# Substitutions in a nanobody against a Klebsiella efflux transporter

The target sequence comes from a Klebsiella efflux RND transporter permease subunit: PNIAQTQVKLIPKAPGMTPEEVESRVITPIEQEMLGIPNQAILRSAAKYAIADITIDFTDGTDIYWARQQVAERLSGVMGDLP

The starting nanobody, numbered sequentially rather than by an antibody scheme, is: EVQLVESGGGLVQAGDSLRLSCTASGRTGGIASVAWFRQAPGKEREFVSVILLLDGRTDYADSVRGRFSISADSAKNTVYLQMNSLKPEDTAVYYCAVDLFDDKEHPRILGFYQHWGQGTQVTVSS

Computed backbone of the complex, before any changes:
Amino acid sequence: PNIAQTQVKLIPKAPGMTPEEVESRVITPIEQEMLGIPNQAILRSAAKYAIADITIDFTDGTDIYWARQQVAERLSGVMGDLP
Amino acid sequence: EVQLVESGGGLVQAGDSLRLSCTASGRTGGIASVAWFRQAPGKEREFVSVILLLDGRTDYADSVRGRFSISADSAKNTVYLQMNSLKPEDTAVYYCAVDLFDDKEHPRILGFYQHWGQGTQVTVSS
Repeated sequence: PNIAQTQVKLIPKAPGMTPEEVESRVITPIEQEMLGIPNQAILRSAAKYAIADITIDFTDGTDIYWARQQVAERLSGVMGDLP
Repeated sequence: EVQLVESGGGLVQAGDSLRLSCTASGRTGGIASVAWFRQAPGKEREFVSVILLLDGRTDYADSVRGRFSISADSAKNTVYLQMNSLKPEDTAVYYCAVDLFDDKEHPRILGFYQHWGQGTQVTVSS
């Protein structure tokens, strides 16, 4: 159950990529970049054909606006490396 | 990064139609939703419409529901806002905005959008 948890979801598109390519070329680089974010509780991901589904759960009480800004900032650091 | 360019604004008369375009460039593959907001002189920027790109769901402010229609052309990286039956109260600068995240409990809050266009003026005279 999702009771008052702060959660940020990413759904990067990866046209033409198999799930294996999505995992190695999209998910892994993003997960590596997210490791340093404070208040992160769980990082979950699923590789699908042509799309990644990445969810970052933050500790209770984490401000959603702040959490989204943290993720966006880290994404800018990895965006040049993504297909 | 993502860059957004709005176009299609102009001066029209009440009852006319306009179609606004928002074209995204740069790293567009991470865009989860695109919204339109508008700001009339002396007022705060307000939500107009949003389209969620993964499944095509849309939402509209009550003041425009039934008159405005949002759509997307993924081949052109462009989102459109078709504005029919325009009223003087629709006069505003219209901004498109991009949200990279698919946690849409609050899609109408402008602080949830990370990238914004520079705006296009729509003026509706009576």

All structures and all effects of sequence changes described here are computed predictions, not measurements.

1. What does F101G do in the nanobody's CDR3? The variant is expected to be a much weaker binder than the reference, meaning the best design so far, here the starting one. Phe101 lies against the target's strand residues Val8 and Leu10 and helix residues Arg68, Val71 and Ala72. Glycine gives no reliable pose, probably because it leaves this largely hydrophobic site empty.

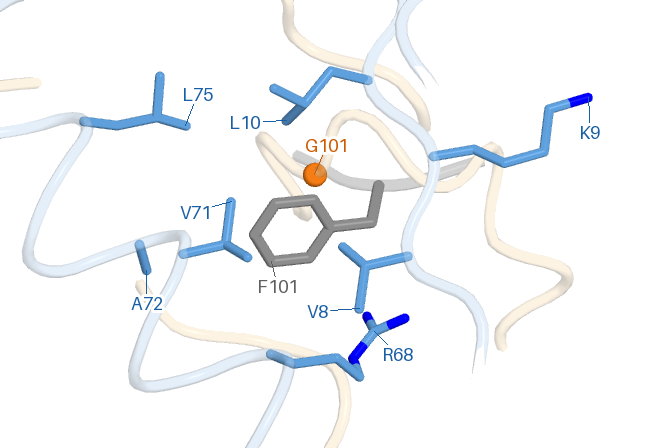
F101G overlaid on the reference pose near target Val8, Leu10 and Arg68, with the old side chain gray, the new orange and target residues blue. These views use one predicted model apiece and draw its polar contacts as dashes; the discussion ignores those that don't recur across predictions.

2. How does G29D fare in CDR1? It is expected to make a weaker binder. Gly29 forms a backbone-to-backbone hydrogen bond with the target's Lys13, whereas the aspartate variant cannot be placed with confidence. Its bulk or charge may suit this spot poorly, despite the lysine nearby.

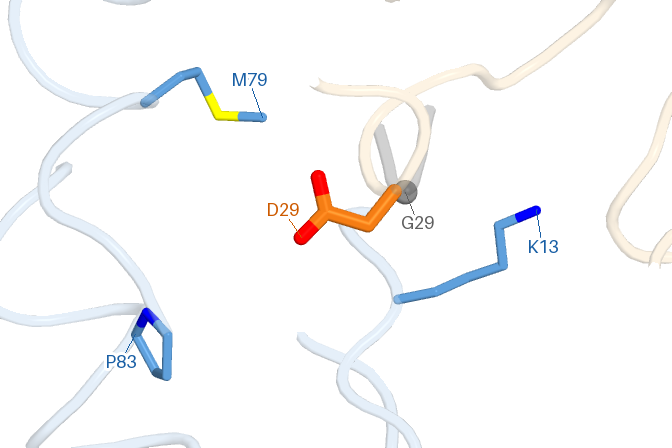
G29D near target Lys13, Met79 and Pro83.

3. What happens with F101Y? A much weaker binder is expected. Tyrosine adds only a hydroxyl, yet the model no longer settles on a pose. The site around the target's Val8, Leu10 and Val71 may offer that group neither room nor a hydrogen-bond partner.

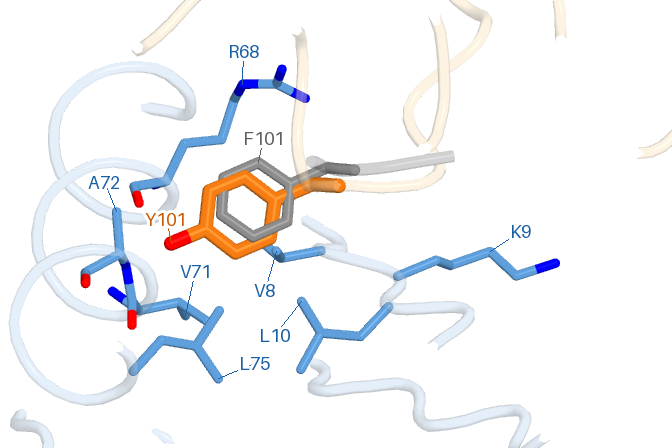
F101Y overlaid on the reference pose among target Val8, Leu10 and Val71.

4. What about F112D, later in CDR3? This variant is expected to be a weaker binder. Phe112 rests on the target's Ile64 and Arg68 and hydrogen-bonds to Arg68 through its backbone. With aspartate the pose is uncertain, suggesting that a negative charge cannot replace the ring's broad nonpolar surface.

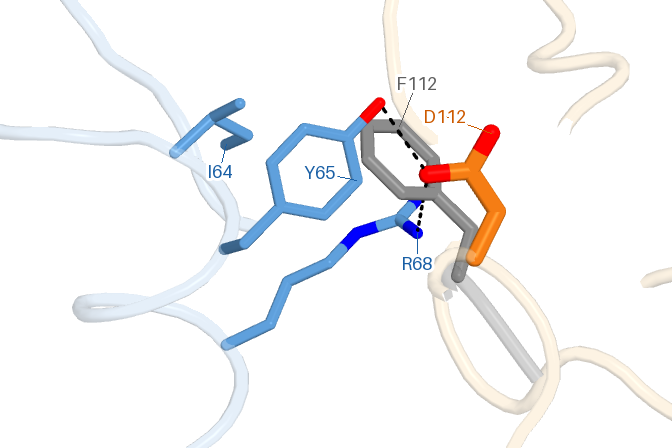
F112D beside target Ile64, Tyr65 and Arg68.

5. Where does F101K lead? The prediction is a much weaker binder, with no dependable pose. Lysine would put a positive charge into the ring's hydrophobic site, close to the target's Arg68, which is probably costly on both grounds.

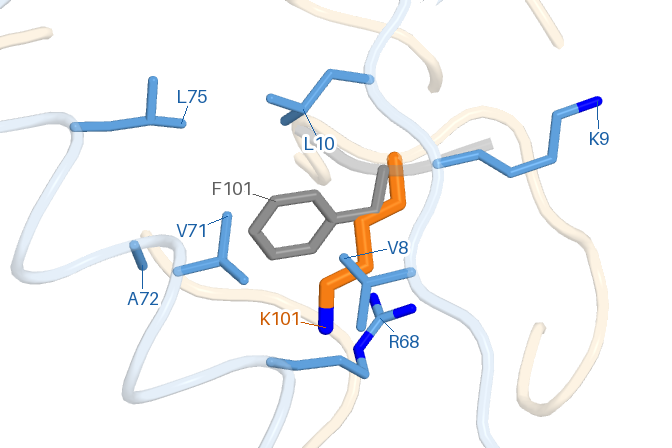
F101K overlaid on the reference pose near target Leu10, Arg68 and Val71.

6. How does D99E affect CDR3? It is expected to give a weaker binder. Asp99 forms a salt bridge with the target's Arg68. Glutamate keeps the charge but is one carbon longer, and no convincing pose emerges, so the position of the carboxylate seems to matter.

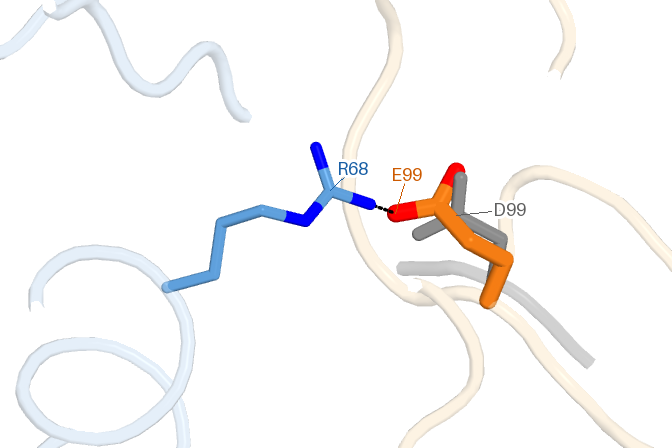
D99E beside target Arg68.

7. And Q114D, at the end of CDR3? A much weaker binder is the expected result. Gln114 only grazes the target's Arg68 and Ala72, yet the aspartate variant lacks a reliable pose. Such light contacts do not explain so large an effect.

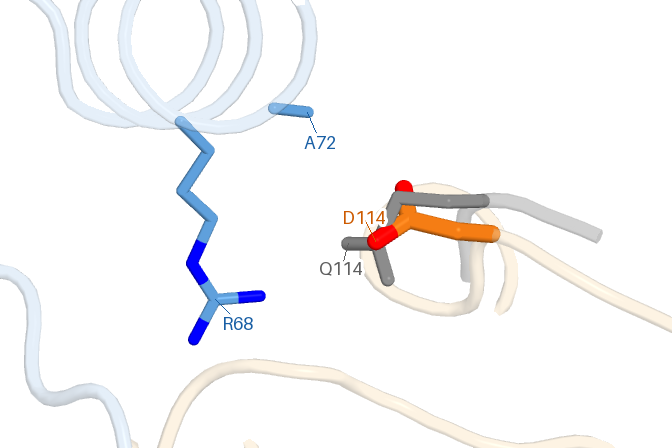
Q114D near target Arg68 and Ala72.

8. What does H106R do in the middle of CDR3? It is expected to make a stronger binder, and the variant becomes the reference. Neither histidine nor arginine touches the target consistently. Elsewhere, the nanobody's Ala32 gains contact with target Ile11, and its Asp102 with target Lys9, so the benefit may be indirect, perhaps through the loop's shape.

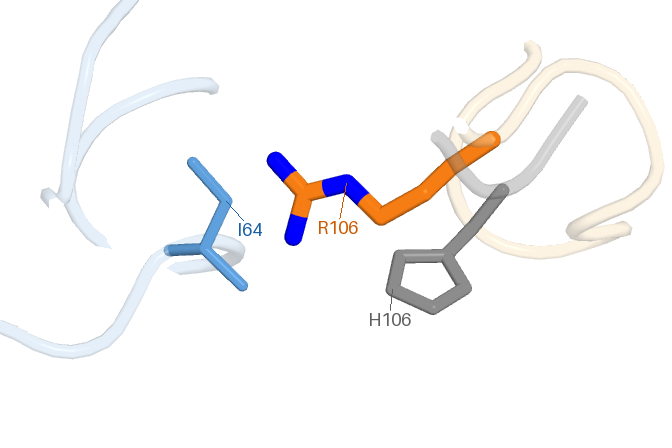
H106R with target Ile64.

9. How does I109V fare, also in CDR3? The variant is expected to be a weaker binder than the new reference. Ile109 just brushes the target's Tyr65, while valine sits against it, but the nanobody's Asp102 loses its packing on target Lys9. That trade may account for the result: a closer local contact need not improve the whole interface.

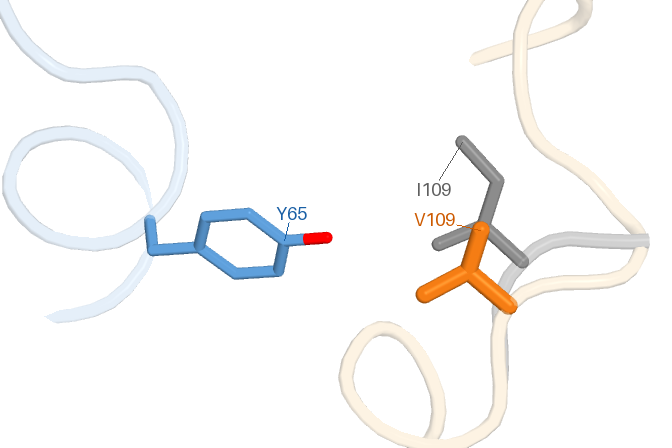
I109V beside target Tyr65.

10. What follows from L100Y in CDR3? The model points to a much weaker binder. Leu100 makes only glancing contact with the target's Lys9 and Leu75, and tyrosine leaves the pose unresolved. The larger ring might disturb the nanobody's neighboring Asp99 and Phe101, though the contacts do not establish this.

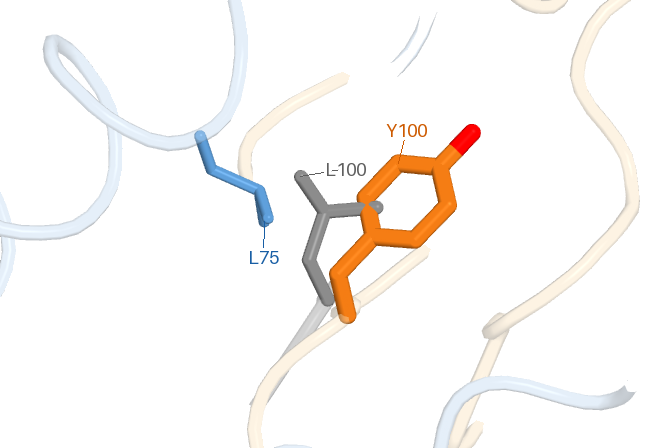
L100Y near target Leu75.

11. What is the effect of I31L in CDR1? The variant is expected to bind about as well as the reference, and is not kept. Ile31's backbone hydrogen bond to target Lys13 gives way to a faint touch. The nanobody's Arg27 and Phe112 also lose contact with target Gly80 and Ile64, respectively. These losses apparently cost little.

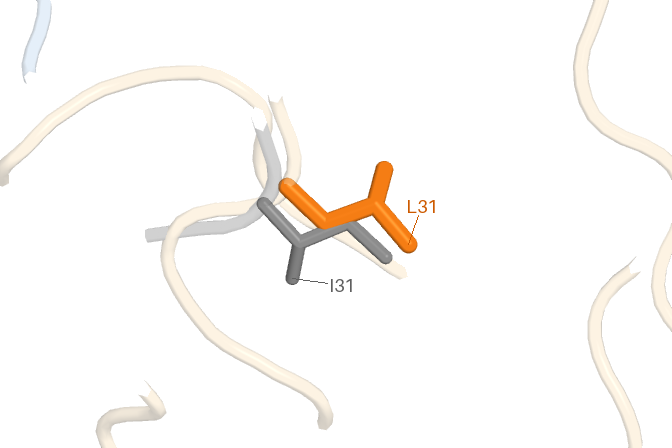
Close-up of I31L, with no target residue near enough to be drawn.

12. How does F101Y behave alongside H106R? Again, a much weaker binder is expected. In this reference, Phe101 touches the target's Lys9 as well as its earlier partners, but tyrosine still yields no trustworthy pose. The site appears to reject the hydroxyl in both backgrounds.

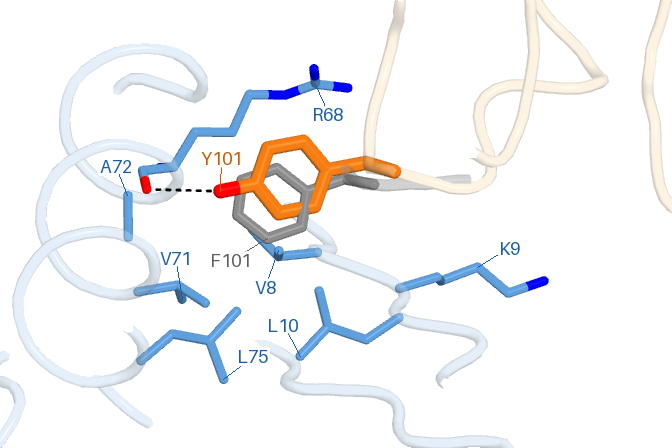
F101Y among target Val8, Lys9, Leu10 and Arg68.

13. What does L54W do in CDR2? It is expected to produce a much weaker binder. Leu54 leans on the target's Ile11, and tryptophan reaches Ile51 as well. Meanwhile, the nanobody's Ile31 loses its hydrogen bond to target Lys13, and its Ala32 leaves Ile11. The bulky ring may displace CDR1, though the contacts leave the size of the drop unexplained.

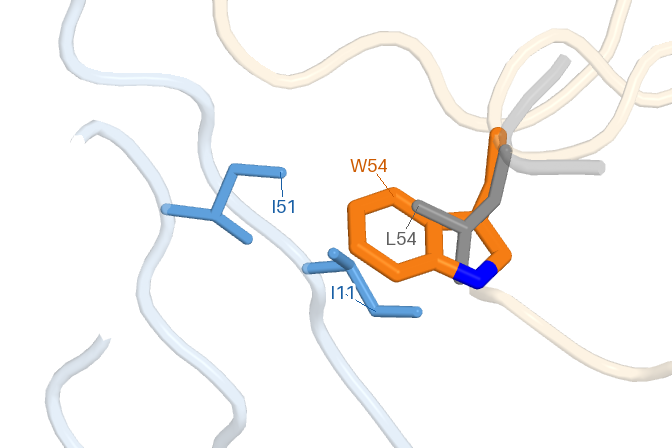
L54W beside target Ile11 and Ile51.

14. How does G30F turn out in CDR1? This variant is expected to be a much stronger binder and becomes the reference. Gly30 scarcely meets the target's Pro12, whereas phenylalanine nestles among target Pro12, Ile30, Leu75, Met79 and Leu82. The nanobody's Arg27 trades its contact with target Gly80 for one with Leu82, and gains hydrogen bonds to the backbone of Leu82 and Pro83. Filling a hydrophobic pocket probably drives the gain, even though the nanobody's Ile31 and Ala32 lose the same contacts as with L54W.

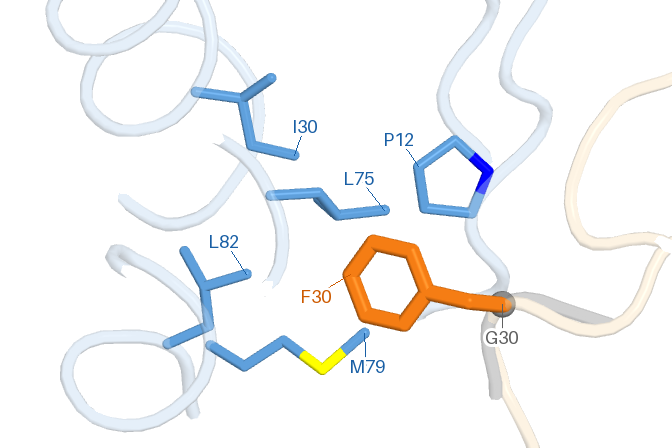
G30F among target Pro12, Ile30, Leu75, Met79 and Leu82.

15. What happens with F112Q? A much weaker binder is expected. Phe112 now covers the target's Ile64, Tyr65 and Arg68. Glutamine preserves the backbone hydrogen bond to Arg68 but none of that packing. Together with F112D, this suggests that the helix surface calls for a large nonpolar side chain.

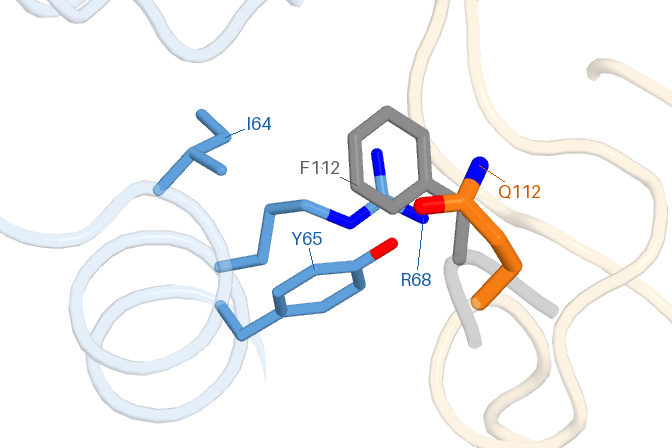
F112Q beside target Ile64, Tyr65 and Arg68.

16. What about D99G? It is expected to be a much weaker binder. The salt bridge to the target's Arg68 disappears, and glycine makes no lasting contact. The nanobody's Phe112 also loses its hydrogen bond to Arg68 and its packing on target Ile64 and Tyr65. Given the glutamate result, a precisely placed Asp99 may hold this whole patch together.

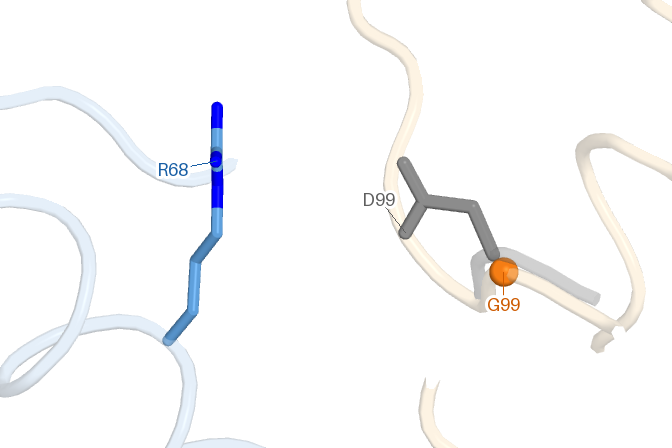
D99G near target Arg68.

17. How does D102Y fare in CDR3? The expectation is a stronger binder, so this becomes the reference. Both residues pair with the backbone of the target's Lys9 and lie against Lys9 and Ile11, while the nanobody's Asp103 loses its salt bridge to target Arg68. The ring may cover Ile11 and the lysine's hydrocarbon stem better, but the partners are unchanged, so the reason is uncertain.

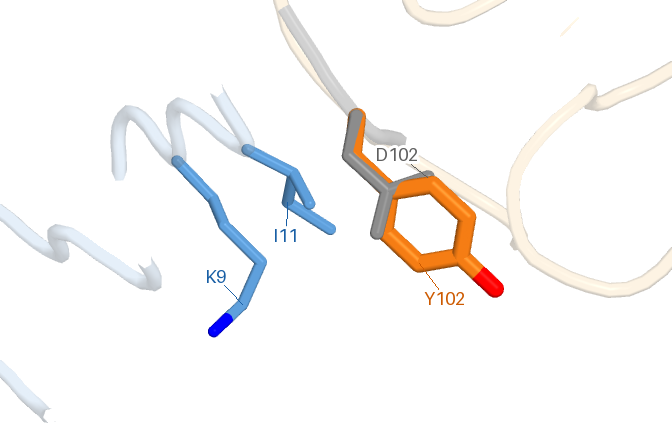
D102Y beside target Lys9 and Ile11.

18. What does G29S do? Predicted binding is essentially unchanged, and the reference stays. Serine keeps the backbone hydrogen bond with the target's Lys13 and adds packing against it, while the nanobody's Phe30 picks up target Leu10. Unlike aspartate, a small neutral side chain seems to fit here.

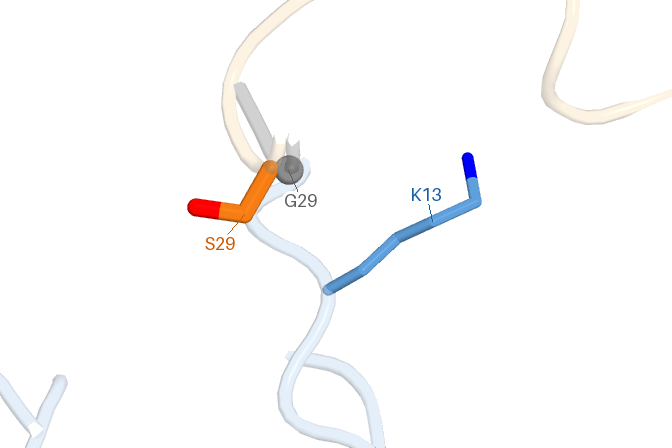
G29S beside target Lys13.

The best design overall carries H106R+G30F+D102Y. It has a confidently modelled interface and is expected to be a much stronger binder than the starting nanobody.

Its sequence is: EVQLVESGGGLVQAGDSLRLSCTASGRTGFIASVAWFRQAPGKEREFVSVILLLDGRTDYADSVRGRFSISADSAKNTVYLQMNSLKPEDTAVYYCAVDLFYDKERPRILGFYQHWGQGTQVTVSS

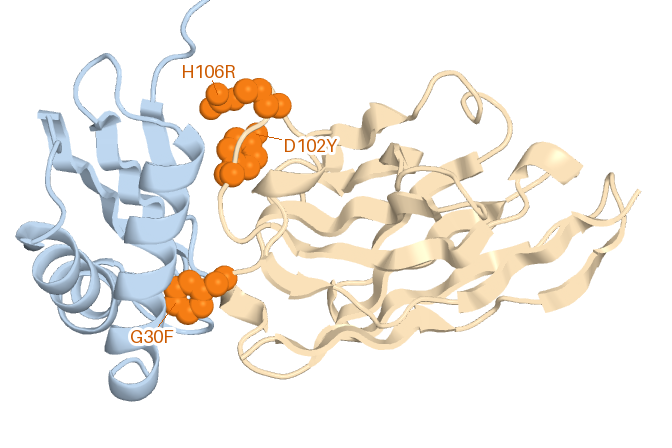
The whole final complex, with the target pale blue, the nanobody pale orange and side chains that differ from the start as orange spheres.

For this target, the predictions favor phenylalanine at three hydrophobic sites. The nanobody's Phe30 fills the pocket lined by target Pro12, Ile30, Leu75, Met79 and Leu82, its Phe101 fits between the strand at Val8 and Leu10 and the helix at Arg68 to Ala72, and its Phe112 covers Ile64, Tyr65 and Arg68.

Around these, they favor a short acidic side chain at nanobody position 99 for target Arg68, tyrosine at 102 over Lys9 and Ile11, and glycine or serine at 29 beside Lys13. The nanobody's Arg27 hydrogen-bonds to the target backbone at Met79, Leu82 and Pro83, and its Arg106 appears to help indirectly.

The changes to avoid in the nanobody, by these predictions, are removing the ring or adding a hydroxyl at 101, polar replacements at 112, lengthening or removing the acid at 99, the larger aromatics tried at 54 and 100, valine at 109, and aspartate at 29 or 114.